# Substitutions in a minibinder against CqsS from Jannaschia aquimarina

An arginine on a helix of the CqsS protein from Jannaschia aquimarina is the most distinctive residue of the site considered here, since it offers both a positive charge and a long aliphatic stem. A histidine, two methionines and a phenylalanine share its helix, and strands and loops lie alongside. The binder is a helical miniprotein of 90 residues. All structures and binding effects described below are predicted by computation, and none is a laboratory measurement.

Target sequence: MNYPSETNAAGKEPLQTDQKVQVVVAEDDASSRFILCRMLGRLGCEVVRALDGEHSVRMARMFDAPIVFMDLNMPGTDGYEAVRIIRSEPALAKLRVVAVTGDVSEKAVRSCAEAGFDALLPKPVRIEDLEAELALARH

Starting binder sequence: QKFKSPKLQKFLEKLSKLYKMISKMVNPDGSVKIDDDYSEKEFNAIEKEVVEDIWDVIEKDRDYLLDFIEEHPELKLIFRRAYLKAMKKQ

Folding the sequences together gives this model.
């Protein structure tokens, strides 16, 4: 199969179409958010900040975002509940939800998969990992 | 309980005004005119106020604001643009 998205990704950088991918980031720590936003900006994304898990769901709908990066280390976070809500809504079935966490134990990985996260990225997050997740969200 | 915040009311009015300004830029054939300097300056001034207020409105009246935008999809692009500009200031 020919991959129109590969042609668009390879030959159509955002500078000519002015269509940047809006990506939701739920991260309450200002320094961590700044670093993550900078990396996503270098990848051609526009970052949509969300204050918590529930807010991230609403922002993903508002911006037609293809992906949410959700930091599970936020105090008072309801990330697991937020992803369960996402998976209960057919309109959000294609939304890719990526957990960001310092805990990458087998138990944490299993818990994220059971809750419905599409992937789990360890902290500190690397730009190559973000790029891979963005590519999967576009598929 | 709706419109408990005067700031929320003014914010929504500014969003509606920005939409009305863009709607007036439509050519008779339905295409969007190239904006001129005068109209762009007024739009940018009002948008700057929206950008300055957006986080306070989110913190105080998030659900009402987002419900309102969802019920008025014509405001979505203007809201998205302002929200993204507010993110760049952080």
């Amino acid at each position: 199969m020919n991959y129109p998205s590969e042609t668009n990704a390879a030959g159509k950088e955002p500078l000519q179409t002015d269509q940047k991918v809006q990506v939701v980031v739920a991260e309450d720590d200002a320094s961590s958010r700044f670093i993550l936003c900078r990396m996503l900006g270098r990848l051609g994304c526009e970052v949509v900040r969300a204050l918590d898990g529930e807010h991230s769901v609403r922002m993903a709908r508002m911006f037609d975002a293809p992906i949410v990066f959700m930091d599970l280390n936020m105090p008072g976070t309801d990330g697991y509940e937020a992803v369960r809500i996402i998976r209960s809504e057919p309109a959000l079935a294609k939304l890719r939800v990526v957990a960001v966490t310092g805990d990458v134990s087998e138990k944490a990985v299993r818990s994220c998969a059971e809750a419905g996260f599409d992937a789990l990225l360890p902290k500190p997050v690397r730009i190559e990992d973000l790029e891979a997740e963005l590519a999967l969200a576009r598929h | 309980q709706k419109f408990k915040s005067p700031k929320l009311q003014k914010f929504l009015e500014k969003l509606s005004k920005l939409y009305k300004m863009i709607s007036k830029m439509v050519n008779p054939d339905g295409s969007v005119k190239i904006d001129d300097d005068y109209s762009e300056k007024e739009f940018n001034a009002i948008e700057k106020e929206v950008v300055e207020d957006i986080w306070d409105v989110i913190e105080k009246d998030r659900d009402y604001l987002l419900d309102f935008i969802e019920e008025h999809p014509e405001l979505k692009l203007i809201f998205r643009r302002a929200y993204l500009k507010a993110m760049k200031k952080q």

The arginine is target R58. In the starting model, the binder's second helix forms salt bridges to it through D63, D67 and E70, while binder R62 pairs with target D52. The binder's third helix lays F79, R80, Y83 and L84 across a largely nonpolar patch that includes target M59, M62 and F63. Each trial modifies the best design so far, called the reference, and is compared with it.

## Trial 1: D63W and I69Y

With D63W and I69Y in place, the binder is predicted to underperform the reference by a wide margin. In the reference, binder D63 pairs with target R58, and binder I69, also on the second helix, rests against target M62. The variant has no reliable placement on the target, so its contacts cannot be read. The lost charge or the added bulk of either ring could be responsible, and the starting design remains the reference.

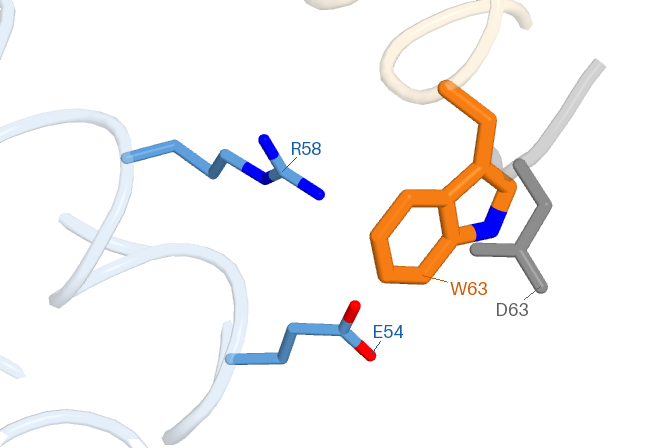
Binder D63W is shown near target E54 and R58, with the old side chain in gray, the new one in orange and target residues in blue. Here and below, any dashes link polar atoms that lie close in one sampled model; only those that persist from model to model count as bonds in the text.

## Trial 2: E70M, R80L and L84M

For E70M, R80L and L84M, the computed call is much worse. Binder E70 ordinarily pairs with target R58. On the third helix, binder R80 lies against target M62 and F63 and pairs with D64, while binder L84 touches target Q22, E46 and F63. Methionine and leucine cannot form those salt bridges, which may explain why no dependable complex emerges, although the three effects cannot be separated. The set is discarded.

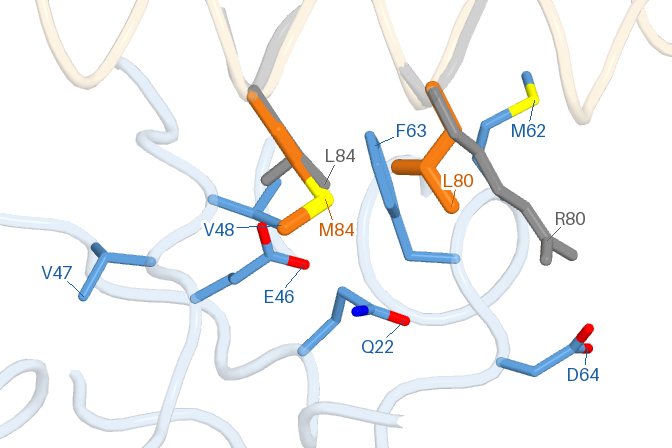
Binder L84M and R80L are laid onto the earlier design's pose, beside target Q22, E46, V47, V48, M62, F63 and D64.

## Trial 3: Y19R and G30L

For the binder carrying Y19R and G30L, the modelled association with the target is favored over the reference. Binder position 19 lies in the first helix and position 30 in a loop, and neither makes lasting contact with the target before or after substitution. The contacts therefore do not explain the gain, though an effect on the binder's own fold is conceivable. Both substitutions pass into the new reference.

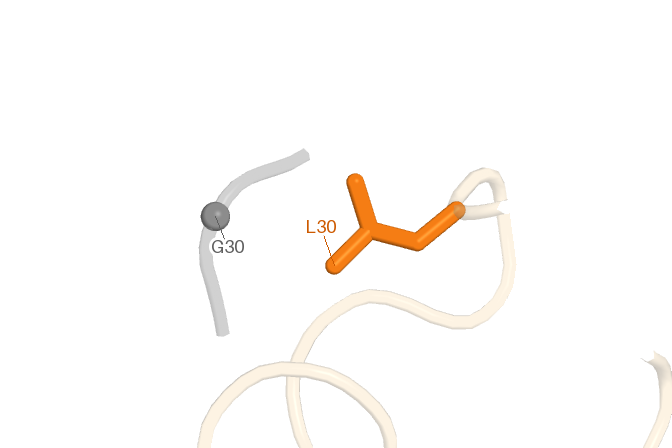
Binder G30L is shown with the old binder laid onto the new pose and no target residue close enough to draw.

## Trial 4: I58V, E59F and L66V

Incorporating I58V, E59F and L66V is expected to reduce affinity sharply. All three lie on the binder's second helix. F59 settles against target L51, which E59 only grazes, but V58 gives up the isoleucine's contact with L51 and merely brushes target H55 and M59. Binder V66 retains target R58 and exchanges M59 for M62. The binder also shifts, losing the salt bridge from its E70 to target R58. The shorter valines may seat the helix less well, and the reference stands.

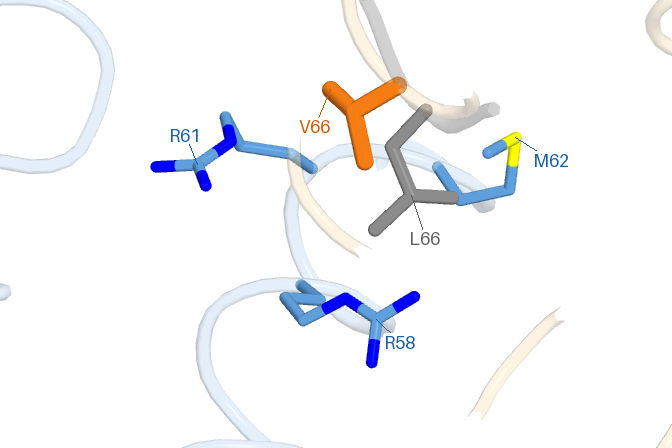
Binder L66V is shown near target R58, R61 and M62, with the old binder laid onto the new pose.

## Trial 5: E59Y, R80W and L84V

With E59Y, R80W and L84V in place, the binder appears in the prediction to fall far short of the reference. Binder E59 has only a glancing contact with target L51 to lose, whereas binder R80 covers target M62 and F63, and binder L84 meets target E46 and F63. The variant cannot be placed with confidence. A rigid indole and a shortened side chain on neighboring turns may fit poorly around target F63, but the tyrosine could also contribute. None is retained.

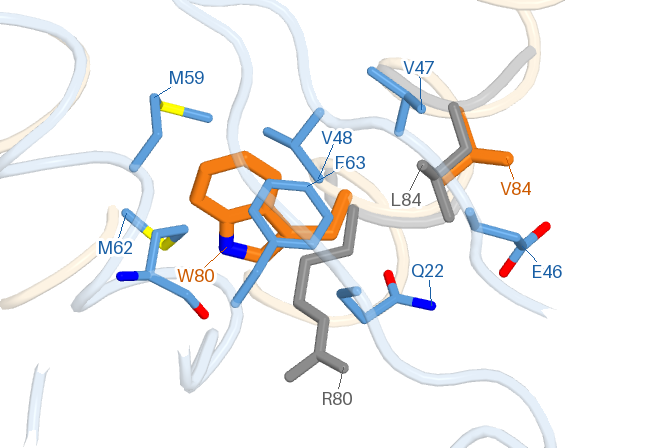
Binder L84V and R80W are laid onto the earlier design's pose, beside target Q22, E46, V47, V48, M59, M62 and F63.

## Trial 6: R80Y

For R80Y alone, the predicted call is worse. The binder adopts a different pose, in which its Y80 lies against target V104, V109, L120 and P122, whereas the arginine lies against target M62 and F63. Because this substitution is isolated, it suggests that the flexible, charged arginine suits the original site better than an aromatic ring does. R80 stays.

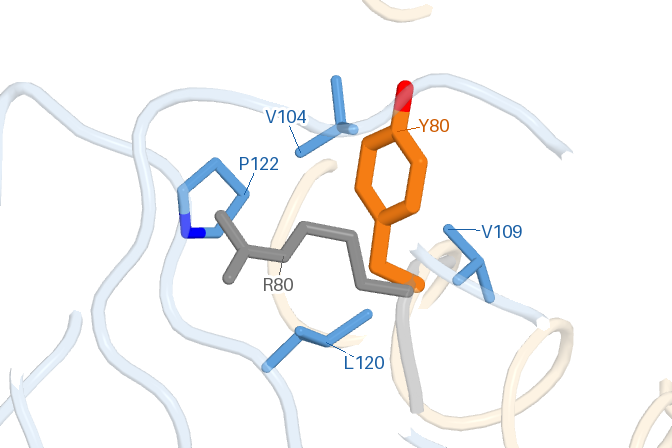
Binder R80Y is shown near target V104, V109, L120 and P122, with the old binder laid onto the new pose.

## Trial 7: E59A and L66M

For the binder carrying E59A and L66M, the computed association is strongly disfavored relative to the reference. Binder A59 loses the glutamate's faint contact with target L51, and binder W55 also parts from L51. Binder M66 keeps the leucine's contacts with target R58 and M59 and extends to M62. That wider reach evidently does not ensure a better design, and the release of target L51 may count against it. The reference is unchanged.

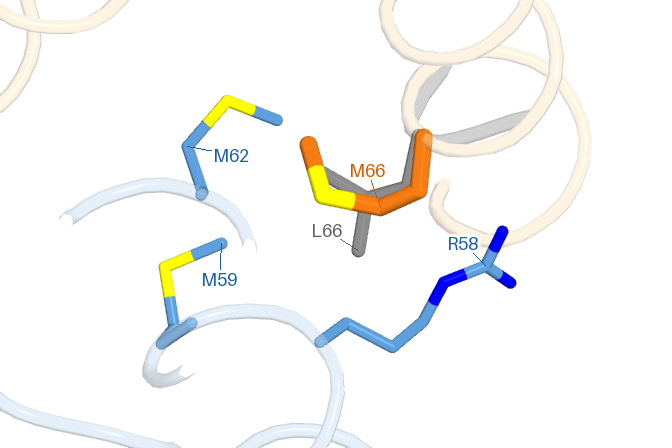
Binder L66M is shown near target R58, M59 and M62, with the old binder laid onto the new pose.

## Trial 8: I22V, V26F and W55L

Incorporating I22V, V26F and W55L is predicted to boost affinity. Binder positions 22 and 26, on the first helix, have no persistent target contact in either form. On the second helix, W55 lies against target R49 and L51, while its replacement L55 only skims R49.

The new contacts arise on the binder's third helix, where K76 gains a hydrogen bond to the backbone of target R61 and a salt bridge with target D64, and F79 reaches target F63. The substitutions may let this helix sit more closely, though no one of them can be credited. All three are carried forward.

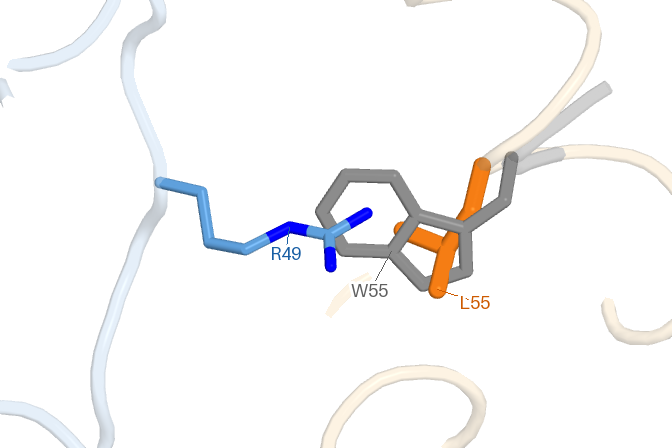
Binder W55L is shown near target R49, with the old binder laid onto the new pose.

## Trial 9: Q1N and L30G

With Q1N and L30G in place, the modelled binder underperforms the reference. Binder position 1 stays clear of the target, while the restored loop glycine comes into marginal contact with target Y3. The pose shifts, bringing binder F26 against target M1 and Y3 and allowing binder E40 a hydrogen bond to the backbone of target M1. These added contacts do not account for the decline, and the pair is rejected.

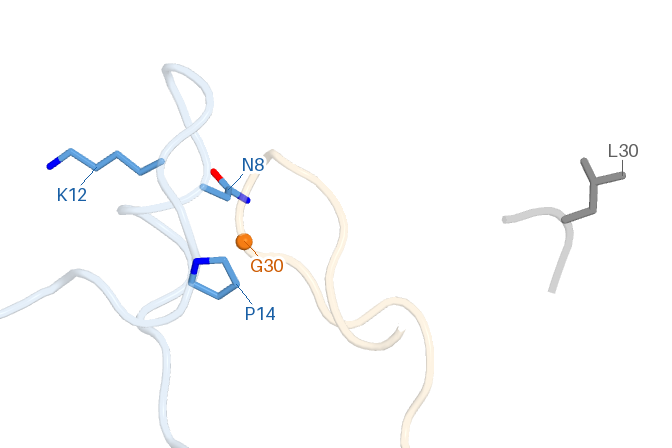
Binder L30G is shown near target N8, K12 and P14, with the old binder laid onto the new pose.

## Trial 10: I54L, R62E and D63N

For I54L, R62E and D63N, the computed call is worse. Binder position 54 remains outside the interface. Binder E62 still touches target H55 but loses the arginine's salt bridge with target D52, whose charge it now shares. Binder N63 replaces the salt bridge to target R58 with hydrogen bonds to H55 and R58. As the pose shifts, binder L66 and Y83 both leave target M59. Poorer charge matching and looser packing are plausible causes, and the reference is kept.

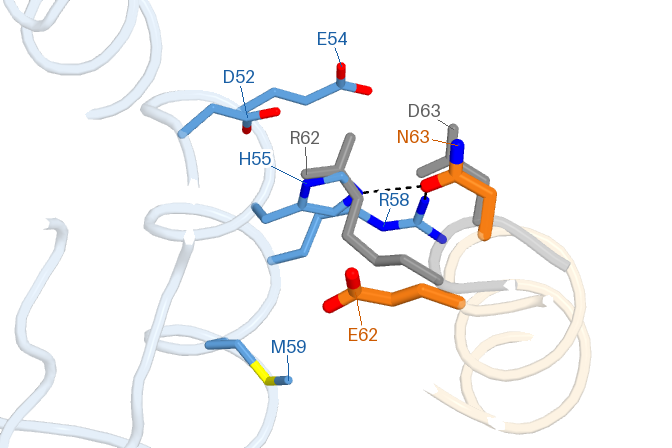
Binder R62E and D63N are shown near target D52, E54, H55, R58 and M59.

## Trial 11: M25F

For the binder carrying M25F, the predicted association is on par with the reference. The pose moves, but neither side chain at this first-helix position engages the target consistently. The ring seems to be tolerated without benefit and is not adopted.

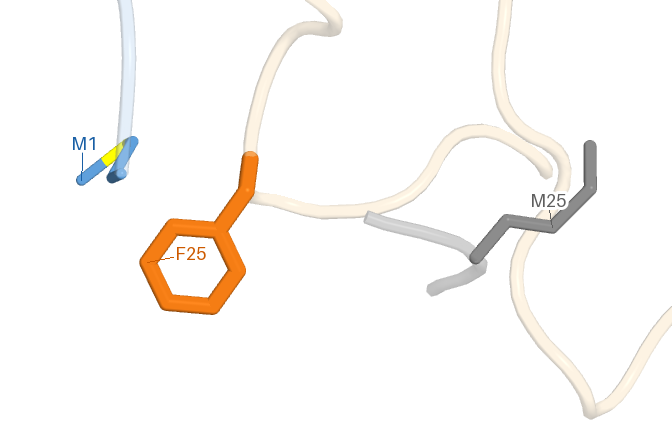
Binder M25F is shown near target M1, with the old binder laid onto the new pose.

## Trial 12: M21I

Incorporating M21I is expected to leave affinity essentially unaltered. This is another exchange of nonpolar residues on the binder's first helix, and again the pose shifts without the position acquiring a stable target contact. The reference keeps its methionine.

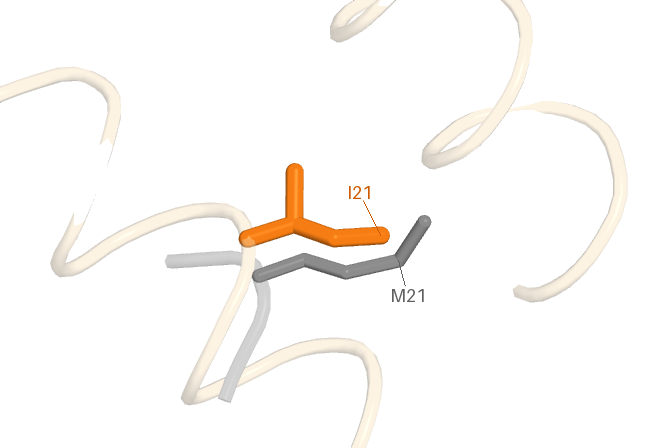
Binder M21I is shown with no target residue close enough to draw.

## Trial 13: I58N and R80I

With I58N and R80I in place, the binder is computed to trail the reference badly. Binder N58 forms a hydrogen bond with target H55, which the isoleucine scarcely reaches. Binder I80 preserves contact with target F63 but cannot keep the arginine's salt bridge with target D64.

In the shifted pose, binder K76 also loses target D64 and moves its hydrogen bond from the backbone of target R61 to that of M62. Binder E59 and L77 gain contacts with target L51 and P4, respectively. These gains probably fail to offset the unpairing of target D64, although the asparagine may carry a cost of its own. Neither substitution is kept.

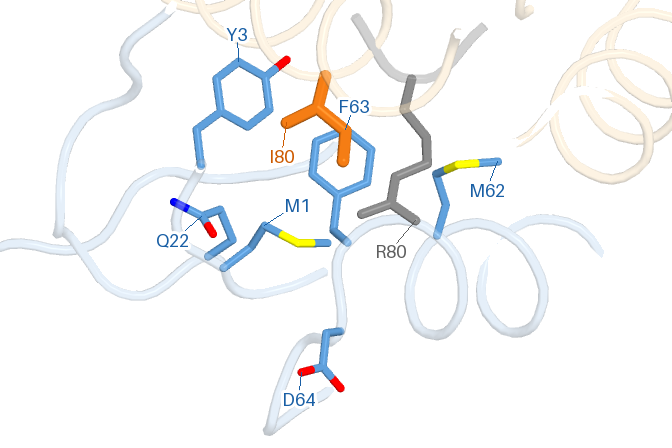
Binder R80I is shown near target M1, Y3, Q22, M62, F63 and D64.

## Trial 14: L30G, I34N and I54L

For L30G, I34N and I54L, the predicted call is no appreciable difference. Of these previously uninvolved binder positions, G30 now forms backbone hydrogen bonds with target L15 and Q16, loop residue N34 grazes target K12, and L54 stays apart. The shifted pose also brings binder V22 against target L15, and binder F26 against target P14 and L15.

Meanwhile, binder K76, F79 and L84 lose their respective contacts with the target's R61 backbone, F63 and Q22. Gains near the target's N terminus may be balanced by losses at the main site, and the reference holds.

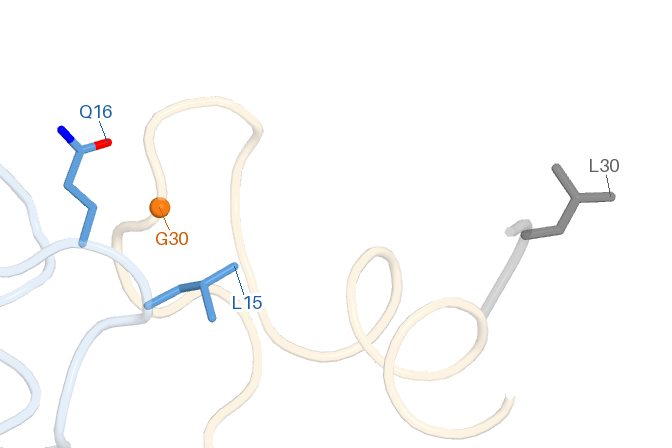
Binder L30G is shown near target L15 and Q16, with the old binder laid onto the new pose.

## Trial 15: L30G and I54L

For the binder carrying only L30G and I54L, the modelled association is again level with the reference. Binder L54 makes no lasting contact, G30 bonds backbone to backbone with target L15, and binder V22 and F26 repeat their contacts from trial 14. In this shifted pose, binder K76 loses target D64, while binder F79 and L84 again leave target F63 and Q22.

The similar outcome suggests that I34N matters little. It also shows that the decline in trial 9 cannot simply be assigned to L30G. The pair is not adopted.

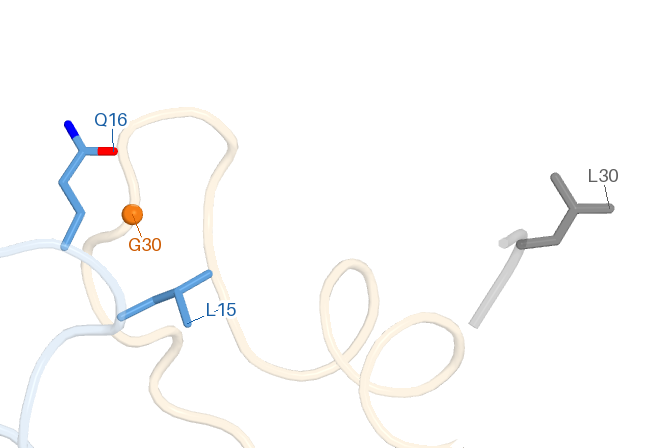
Binder L30G is shown beside target L15 and Q16, with the old binder laid onto the new pose.

## Trial 16: D63Y

Incorporating D63Y is predicted to raise affinity. The binder gives up the aspartate's salt bridge with target R58, but the tyrosine lies against target E54, H55 and R58 and forms hydrogen bonds with target D52 and the backbone of H55. Binder E59 and R62 come to rest on target L51, and binder F79 gains target M59 as binder L66 releases it.

Tyrosine seems to suit this partly polar surface because it combines a flat ring with a hydroxyl group at its tip. Ring size alone may not suffice, since tryptophan here fares poorly in trial 1, albeit alongside I69Y. The D63Y variant becomes the reference.

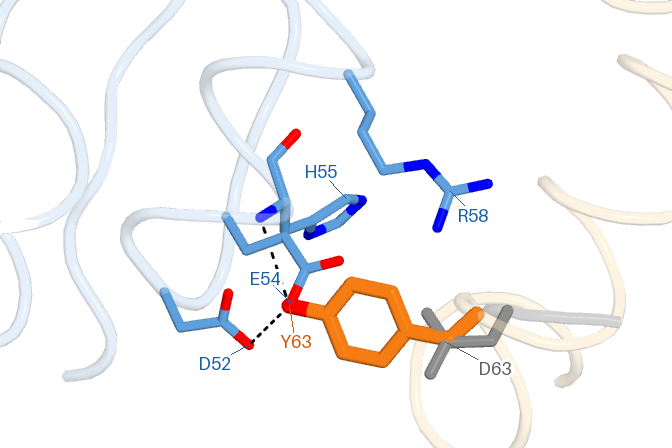
Binder D63Y is shown near target D52, E54, H55 and R58.

## Trial 17: Y63Q and F79V

With Y63Q and F79V in place, the binder is expected to perform far below the reference. Glutamine can form hydrogen bonds but lacks the ring that binder Y63 sets against target E54, H55 and R58. Valine is probably too short to span target M59, M62 and F63 as binder F79 does. No trustworthy pose is obtained, so the share of each loss is unknown, and both aromatic residues are retained.

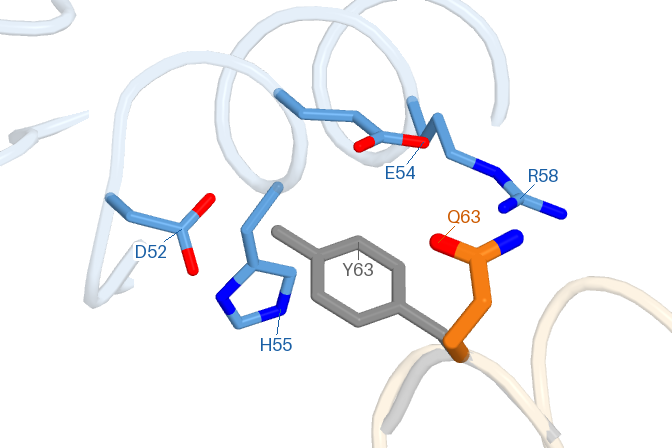
Binder Y63Q is laid onto the earlier design's pose, beside target D52, E54, H55 and R58.

## The resulting design and the preferences of the site

The best design overall is that of trial 16, which carries Y19R, I22V, V26F, G30L, W55L and D63Y. It is predicted to bind far better than the starting design, and its interface is modelled with confidence.

Final binder sequence: QKFKSPKLQKFLEKLSKLRKMVSKMFNPDLSVKIDDDYSEKEFNAIEKEVVEDILDVIEKDRYYLLDFIEEHPELKLIFRRAYLKAMKKQ

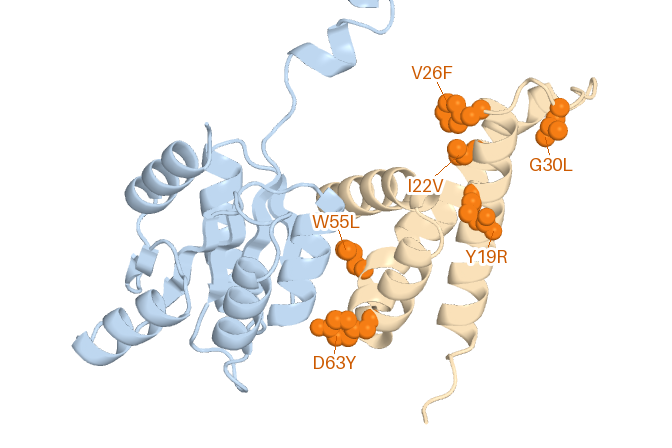
The final complex is shown with the target in pale blue, the binder in pale orange and the side chains that differ from the start as orange spheres.

On the binder's second helix, the predictions favor tyrosine at position 63, lying over target H55 and R58 and bonding to D52. The preferred design surrounds it with R62 to pair with target D52, acidic D67 and E70 to pair with target R58, and aliphatic L66 and I69 against target R58 and M62, respectively. Binder E59 rests on target L51.

On the third helix, the favored arrangement covers target M59, M62 and F63 with the rings of binder F79 and Y83, the latter also bonding to the backbone of target R49. Binder L84 and M87 extend this packing toward the target's strands. Long, basic side chains at binder positions 76 and 80 lie along target M62 and pair with target D64.

The predictions argue against nonpolar or aromatic replacements for binder R80, as every variant carrying one loses ground. More tentatively, because these substitutions occur only in combination, they disfavor an acid at binder position 62, shorter side chains at 58, 66, 79 and 84, and the loss of the ring at 63. Added contacts with the target's N-terminal segment bring no predicted advantage, so the models favor preserving the fit of the second and third helices around target R58, M62 and F63.